# Designing a minibinder against the ribosomal silencing factor RsfS

The target was RsfS from a Clostridiales bacterium, a member of a protein family that keeps ribosomal subunits from joining. The site lay across its strands and neighboring helices and loops, mixing aromatic and aliphatic side chains with polar ones.

Target sequence: MTTKQIAKTALNAVLDRKAADIALLRVTKLTTLADYYIICTGSSNTQLRAISDAVDEALSKKYGLEPKSVEGYRSASWILQDYGSVIVHIFKDDARQFYDLERLWADAQKLDVEAFLASTDAEEEDADA

Starting binder, 81 residues: MSEALKKIQKEGEKLLKKSEEKLKEFFEKAFNFLVEKVKDEKEKKEAKEKYERIKRDGLSGRAFFQAALFAVNMVLEILNQ

This is the structural model for those sequences.
Amino acid sequence: MTTKQIAKTALNAVLDRKAADIALLRVTKLTTLADYYIICTGSSNTQLRAISDAVDEALSKKYGLEPKSVEGYRSASWILQDYGSVIVHIFKDDARQFYDLERLWADAQKLDVEAFLASTDAEEEDADA
Amino acid sequence: MSEALKKIQKEGEKLLKKSEEKLKEFFEKAFNFLVEKVKDEKEKKEAKEKYERIKRDGLSGRAFFQAALFAVNMVLEILNQ
């Protein structure tokens, strides 16, 4: 599986669980920690855990891929779910506003979620042009 | 992103791979060094309170790194005004 396939599967899972305000950032050129950040909002601790579980189930079922780590699952104010090249950030609204990751990574390319999901699964490379 | 922030980020990413204890120690020192340069006492107090919440929230690993880097960036933005 490619990094884009992982990101698409995670995005579909957060959408299926009705996550709000989904942002997709390409951070490849800005940090060594990942290629994509998926940032979304849930309305309650229970919904945050449900979103996390849906992402976990979707990637496990489709690719046999388990997270390298899951942080903050129990408190469910900010769940960080790390798949290496893709990190999923699931926030309650107050935590999302406080930590403001989108401001920290403002130089990142913000991708259109609908267009990204509709695109081919292949990674695009500038050098292949 | 400023040159200072990029250097702090690079060191933080190295420490994140090695030791969470050293990561937390590094960011606390970096934040304290920078925040003491803030001249406006209200801004200094607010920045310190934000960092205390990060500590109180009990963040670890990558969540701590992201939050601490944001706090350092916030202070750097104040200092560059």

All structures and binding effects here were computed, not measured. Each candidate carried one replacement and was compared with the parent, meaning the best design up to that point.

## E77R

With E77R, predicted affinity for the target decreased. Glu77, on binder helix 4, had formed a salt bridge with the target's Arg103. Arginine put a positive charge there instead, probably turning attraction into repulsion. The starting design remained the parent.

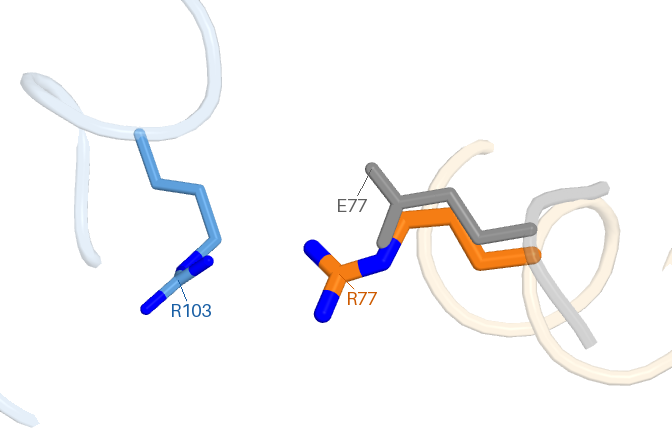
E77R beside target Arg103, with the old side chain in gray, the new one in orange and target residues in blue. Each close-up shows one of several predicted models, with close polar atoms joined by dashes; only those that persist from model to model count as bonds in the text.

## R53M

R53M was a probable impairment and was dropped. Arginine and methionine both rested against the target's Phe98 from helix 3, and binder Ile54 even gained contact with target Tyr99. The contacts did not explain the decline.

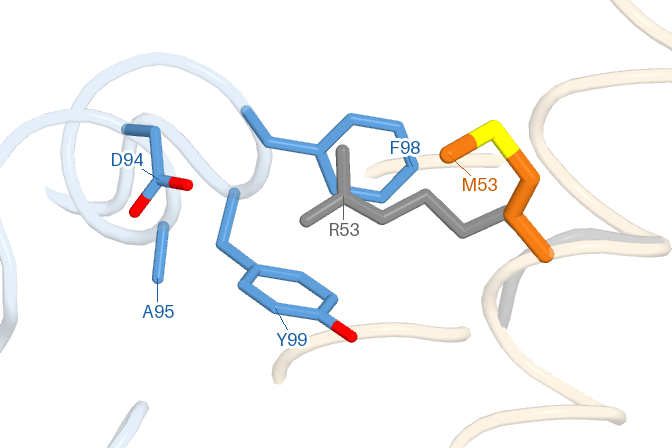
R53M with target Asp94, Ala95, Phe98 and Tyr99.

## Q9L

For Q9L, the prediction was no real effect. Gln9, on helix 1, had hydrogen-bonded to the backbone of target Leu30 and leaned on target Trp105. Leucine kept only the tryptophan contact, suggesting that the hydrogen bond was dispensable or that a greasier side chain made up for it. The parent kept glutamine.

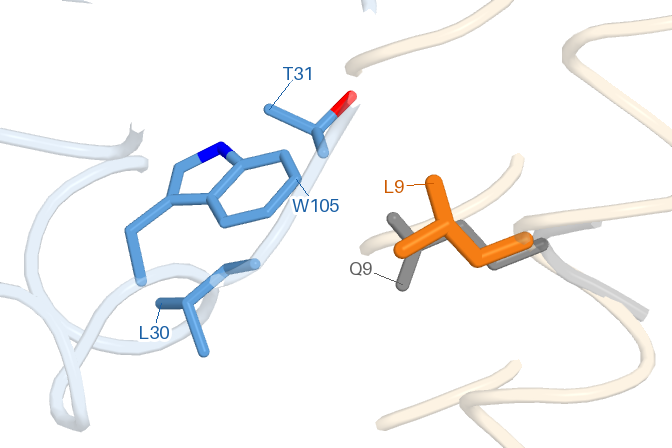
Q9L with target Leu30, Thr31 and Trp105.

## E13D

Swapping in E13D gave a much weaker binder in the model. From helix 1, Glu13 had hydrogen-bonded to the target's Thr31 and Thr32, including the Thr32 backbone. Aspartate only grazed Thr32 and Leu33. It has the same charge but is one carbon shorter, so it probably could not reach the loop's hydrogen-bond donors. It was discarded.

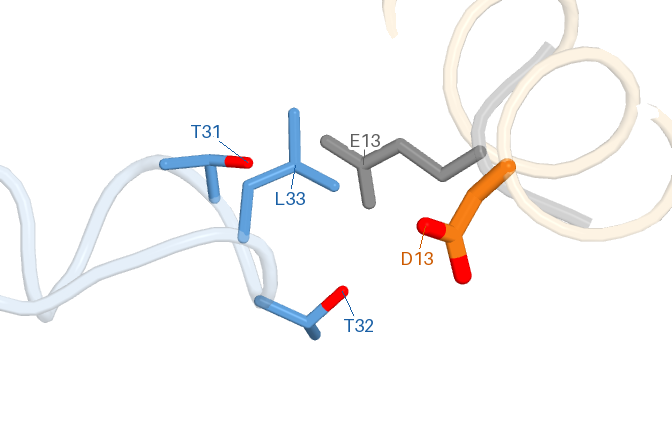
E13D with target Thr31, Thr32 and Leu33.

## K50Y

One would expect the K50Y variant to bind more tightly than the parent. Lys50, on helix 3, had lain against the target's Phe98; tyrosine kept that contact and added a hydrogen bond to the Phe98 backbone. Binder Gln66 also shifted its packing from target Trp78 and Trp105 to Leu101. The benefit could have come from removing lysine as much as from adding tyrosine. This candidate became the parent.

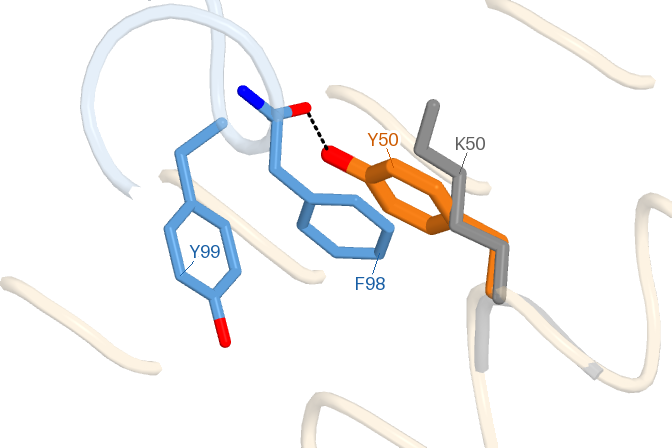
K50Y with target Phe98 and Tyr99.

## E13R

The E13R variant showed far poorer predicted binding and was rejected. Arginine touched target Leu33 but made none of glutamate's hydrogen bonds to Thr31 and Thr32, and binder Gln9 lost its hold on target Leu30 and Trp105. Arginine is long, but its side chain donates hydrogen bonds where this loop apparently needed an acceptor.

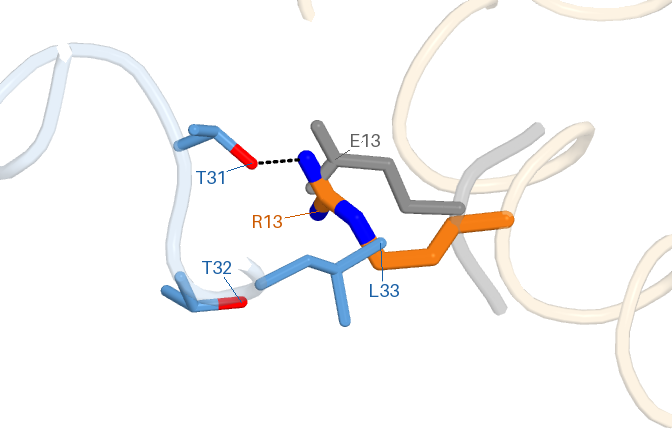
E13R with target Thr31, Thr32 and Leu33.

## E13M

With E13M, computed affinity fell sharply, so Glu13 stayed. Methionine settled against target Thr32 and Leu33 without hydrogen-bonding to the loop. Together with aspartate and arginine, it suggested that this position needed both glutamate's reach and its accepting oxygens.

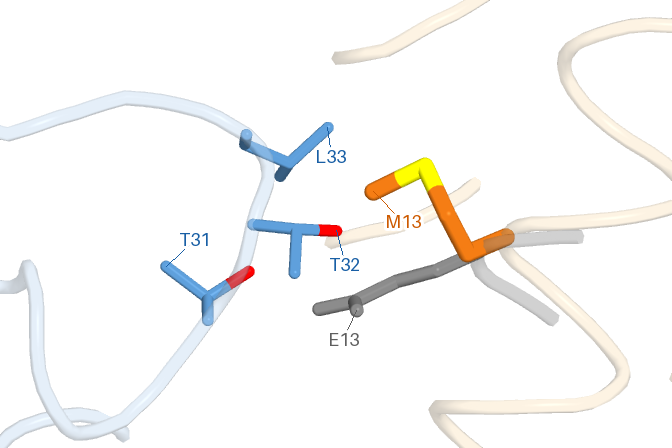
E13M with target Thr31, Thr32 and Leu33.

## A63F

A63F came out as a probable major impairment. Ala63, on helix 4, had sat against target Trp78 while its backbone hydrogen-bonded to target Glu71. Phenylalanine touched Glu71, Trp78 and Leu80 but lost that bond, and binder Tyr50, Arg53 and Asp57 lost polar contacts too. The rigid ring may have nudged the binder out of position. It was not kept.

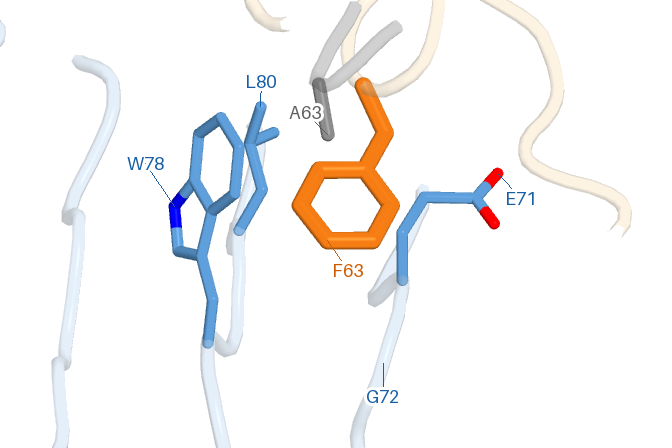
A63F with target Glu71, Gly72, Trp78 and Leu80.

## Q66M

The prediction for Q66M was essentially neutral. Gln66, on helix 4, had hydrogen-bonded to the target's Tyr37 and Trp105 while touching Tyr37 and Leu101. Methionine gave up the bonds and nestled among Tyr37, His89 and Leu101. A flexible nonpolar chain of similar size seemed a fair trade in this largely hydrophobic pocket, and the parent stood.

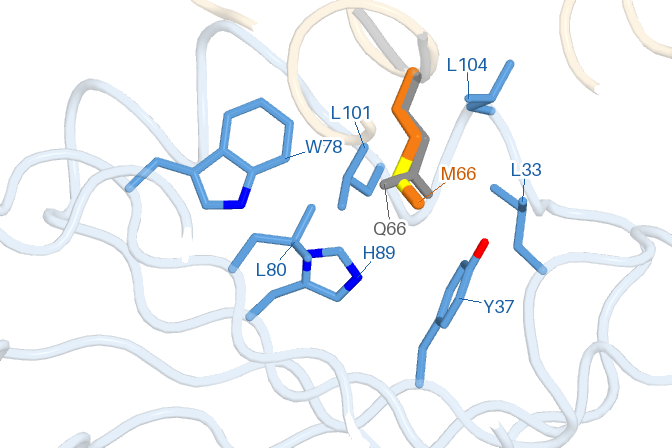
Q66M amid target Leu33, Tyr37, His89, Leu101 and neighboring residues.

## A67W

Putting in A67W left a far weaker predicted binder, which was dropped. Ala67, on helix 4, had fitted against target Tyr99. With tryptophan, the complex could not be modelled reliably, so there were no new contacts to interpret. Most likely the large ring system had no room.

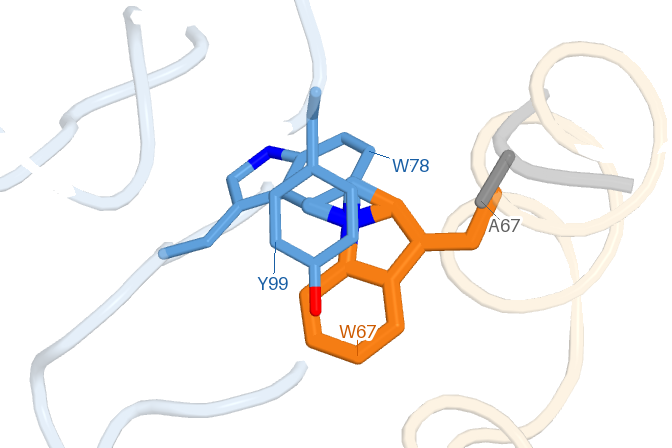
A67W with target Trp78 and Tyr99.

## Y50E

The Y50E variant was expected to bind about as tightly as the parent. Glutamate still touched target Phe98 but lacked tyrosine's hydrogen bond to its backbone. Neither that bond nor the ring therefore looked essential, and the earlier gain may have owed more to losing lysine. Tyr50 was retained.

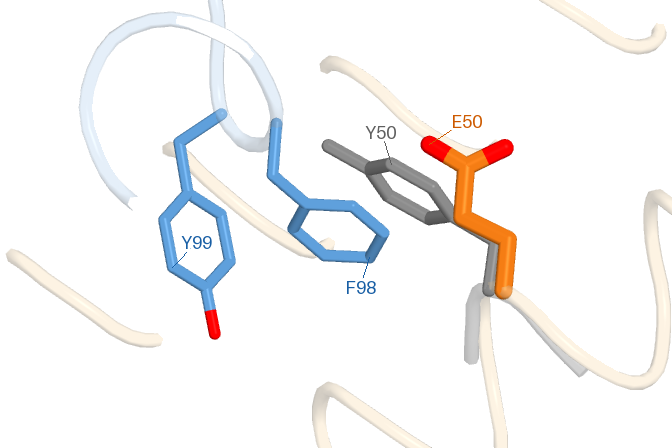
Y50E with target Phe98 and Tyr99.

## D57W

The D57W variant displayed much poorer binding in the calculations and was discarded. Asp57, on helix 3, had hydrogen-bonded to target Tyr99. Tryptophan lay against Ser77 and Tyr99 without that bond, and the salt bridge from binder Arg53 to target Asp94 disappeared. Losing the acceptor, adding bulk, or both could have been responsible.

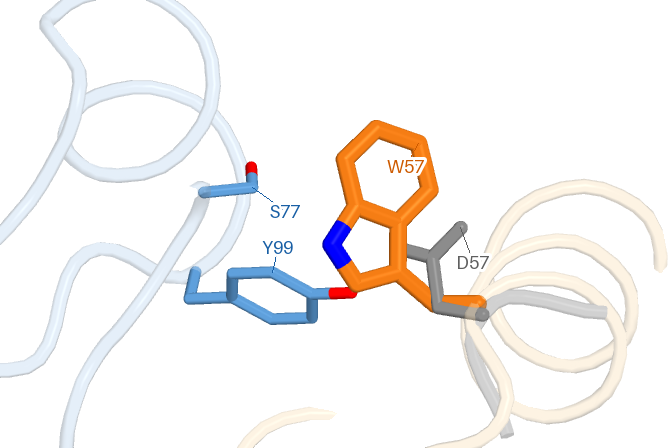
D57W with target Ser77 and Tyr99.

## I54L

With I54L, affinity was predicted to stay put. Ile54, on helix 3, had only brushed target Tyr99. Leucine made fuller contact, while binder Tyr50 lost its hydrogen bond to the target's Phe98 backbone. Either branched hydrophobic side chain seemed adequate here, and isoleucine stayed.

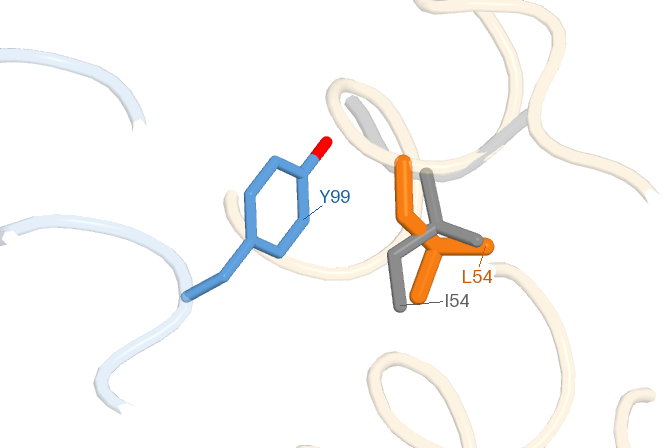
I54L beside target Tyr99.

## Q66F

Q66F was a likely setback and was not adopted. Phenylalanine contacted target Leu33, Tyr37, Trp78, Leu80, His89, Leu101 and Trp105, but lost glutamine's hydrogen bonds. Methionine had lost those too without a clear penalty, so the ring's bulk and stiffness were the likelier problem. Touching more of the pocket did not mean fitting it better.

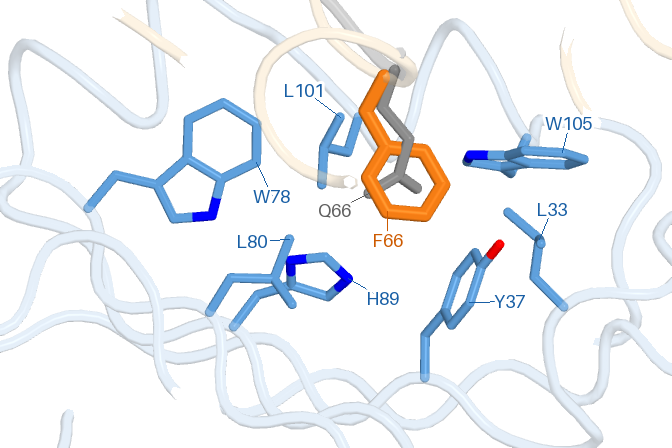
Q66F amid target Tyr37, Trp78, His89, Trp105 and neighboring residues.

## R53L

For R53L, the models indicated no appreciable effect, and the parent was unchanged. Leucine preserved the contact with target Phe98 and gave up the salt bridge Arg53 made to Asp94 in this parent, so that bridge appeared expendable. Methionine had fared worse, but in the Lys50 background, which made the comparison indirect.

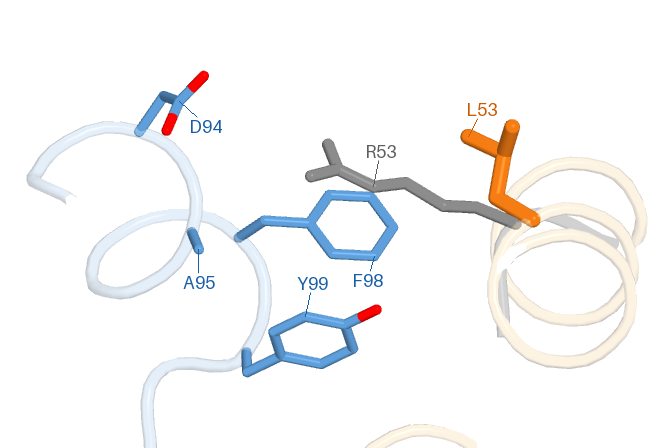
R53L with target Asp94, Ala95, Phe98 and Tyr99.

## A63M

Swap in A63M, and the modelled binder ended up about level with the parent, which kept alanine. Methionine spread over target Glu71, Gly72, Trp78 and Leu80 while preserving the backbone hydrogen bond to Glu71. Unlike phenylalanine, it could presumably bend enough to leave the helix seated.

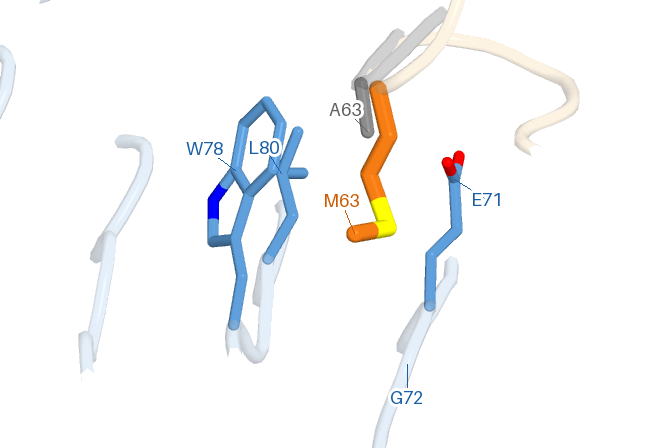
A63M with target Glu71, Gly72, Trp78 and Leu80.

## R62A

One would expect R62A to bind the target more tightly than the parent. Arg62, on helix 4, had touched target Leu80 and formed a salt bridge with Asp82. Alanine lost the bridge but kept the Leu80 contact and the backbone hydrogen bond to target Glu71, while binder Gln66 gained contacts with target Leu33 and Leu104. Perhaps the smaller side chain let the helix settle better, or avoided the cost of immobilizing and desolvating an arginine. The replacement was kept.

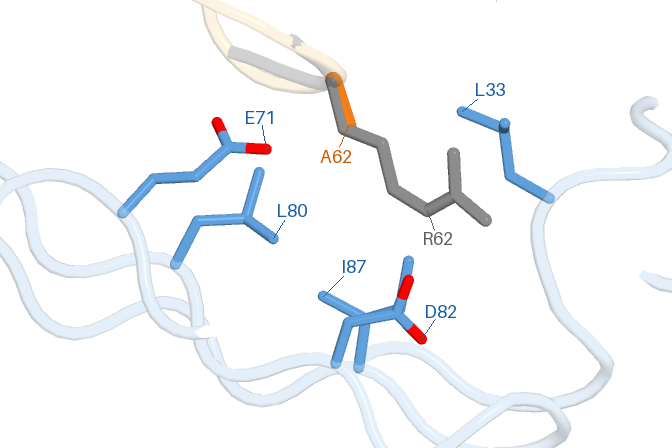
R62A with target Leu33, Glu71, Leu80, Asp82 and Ile87.

## The resulting design

The best design overall was K50Y+R62A. It was predicted to bind far better than the starting design, with a confidently modelled interface.

Final sequence: MSEALKKIQKEGEKLLKKSEEKLKEFFEKAFNFLVEKVKDEKEKKEAKEYYERIKRDGLSGAAFFQAALFAVNMVLEILNQ

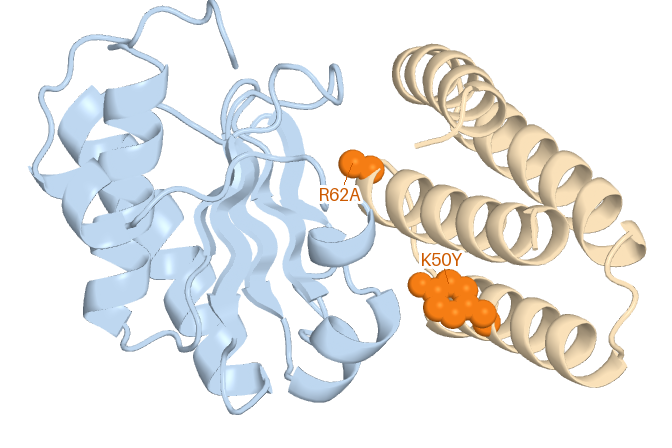
The final complex, with the target in pale blue, the binder in pale orange and the changed side chains as orange spheres.

## What the predictions favored

On the polar side, the predictions favored binder Glu13 reaching the target's Thr31 and Thr32; shorter, positive and nonpolar substitutes all fared much worse. They also favored keeping Asp57 against target Tyr99 and Glu77 opposite target Arg103, where a positive charge was best avoided.

Helix 4 carried much of the packing. Alanine was favored at 62 and 67, alanine or methionine at 63, and glutamine or methionine at 66. Aromatic replacements at 57, 63, 66 and 67 all lowered predicted binding. Binder Leu59, Phe65, Leu69 and Phe70 supplied further hydrophobic contacts but were never varied.

Beside target Phe98, tyrosine was favored over lysine at binder position 50, with glutamate doing about as well, and positions 9, 53 and 54 tolerated leucine. Overall, the models favored side chains that fitted the available space and matched their polar partners; an extra contact or salt bridge alone did not guarantee a gain.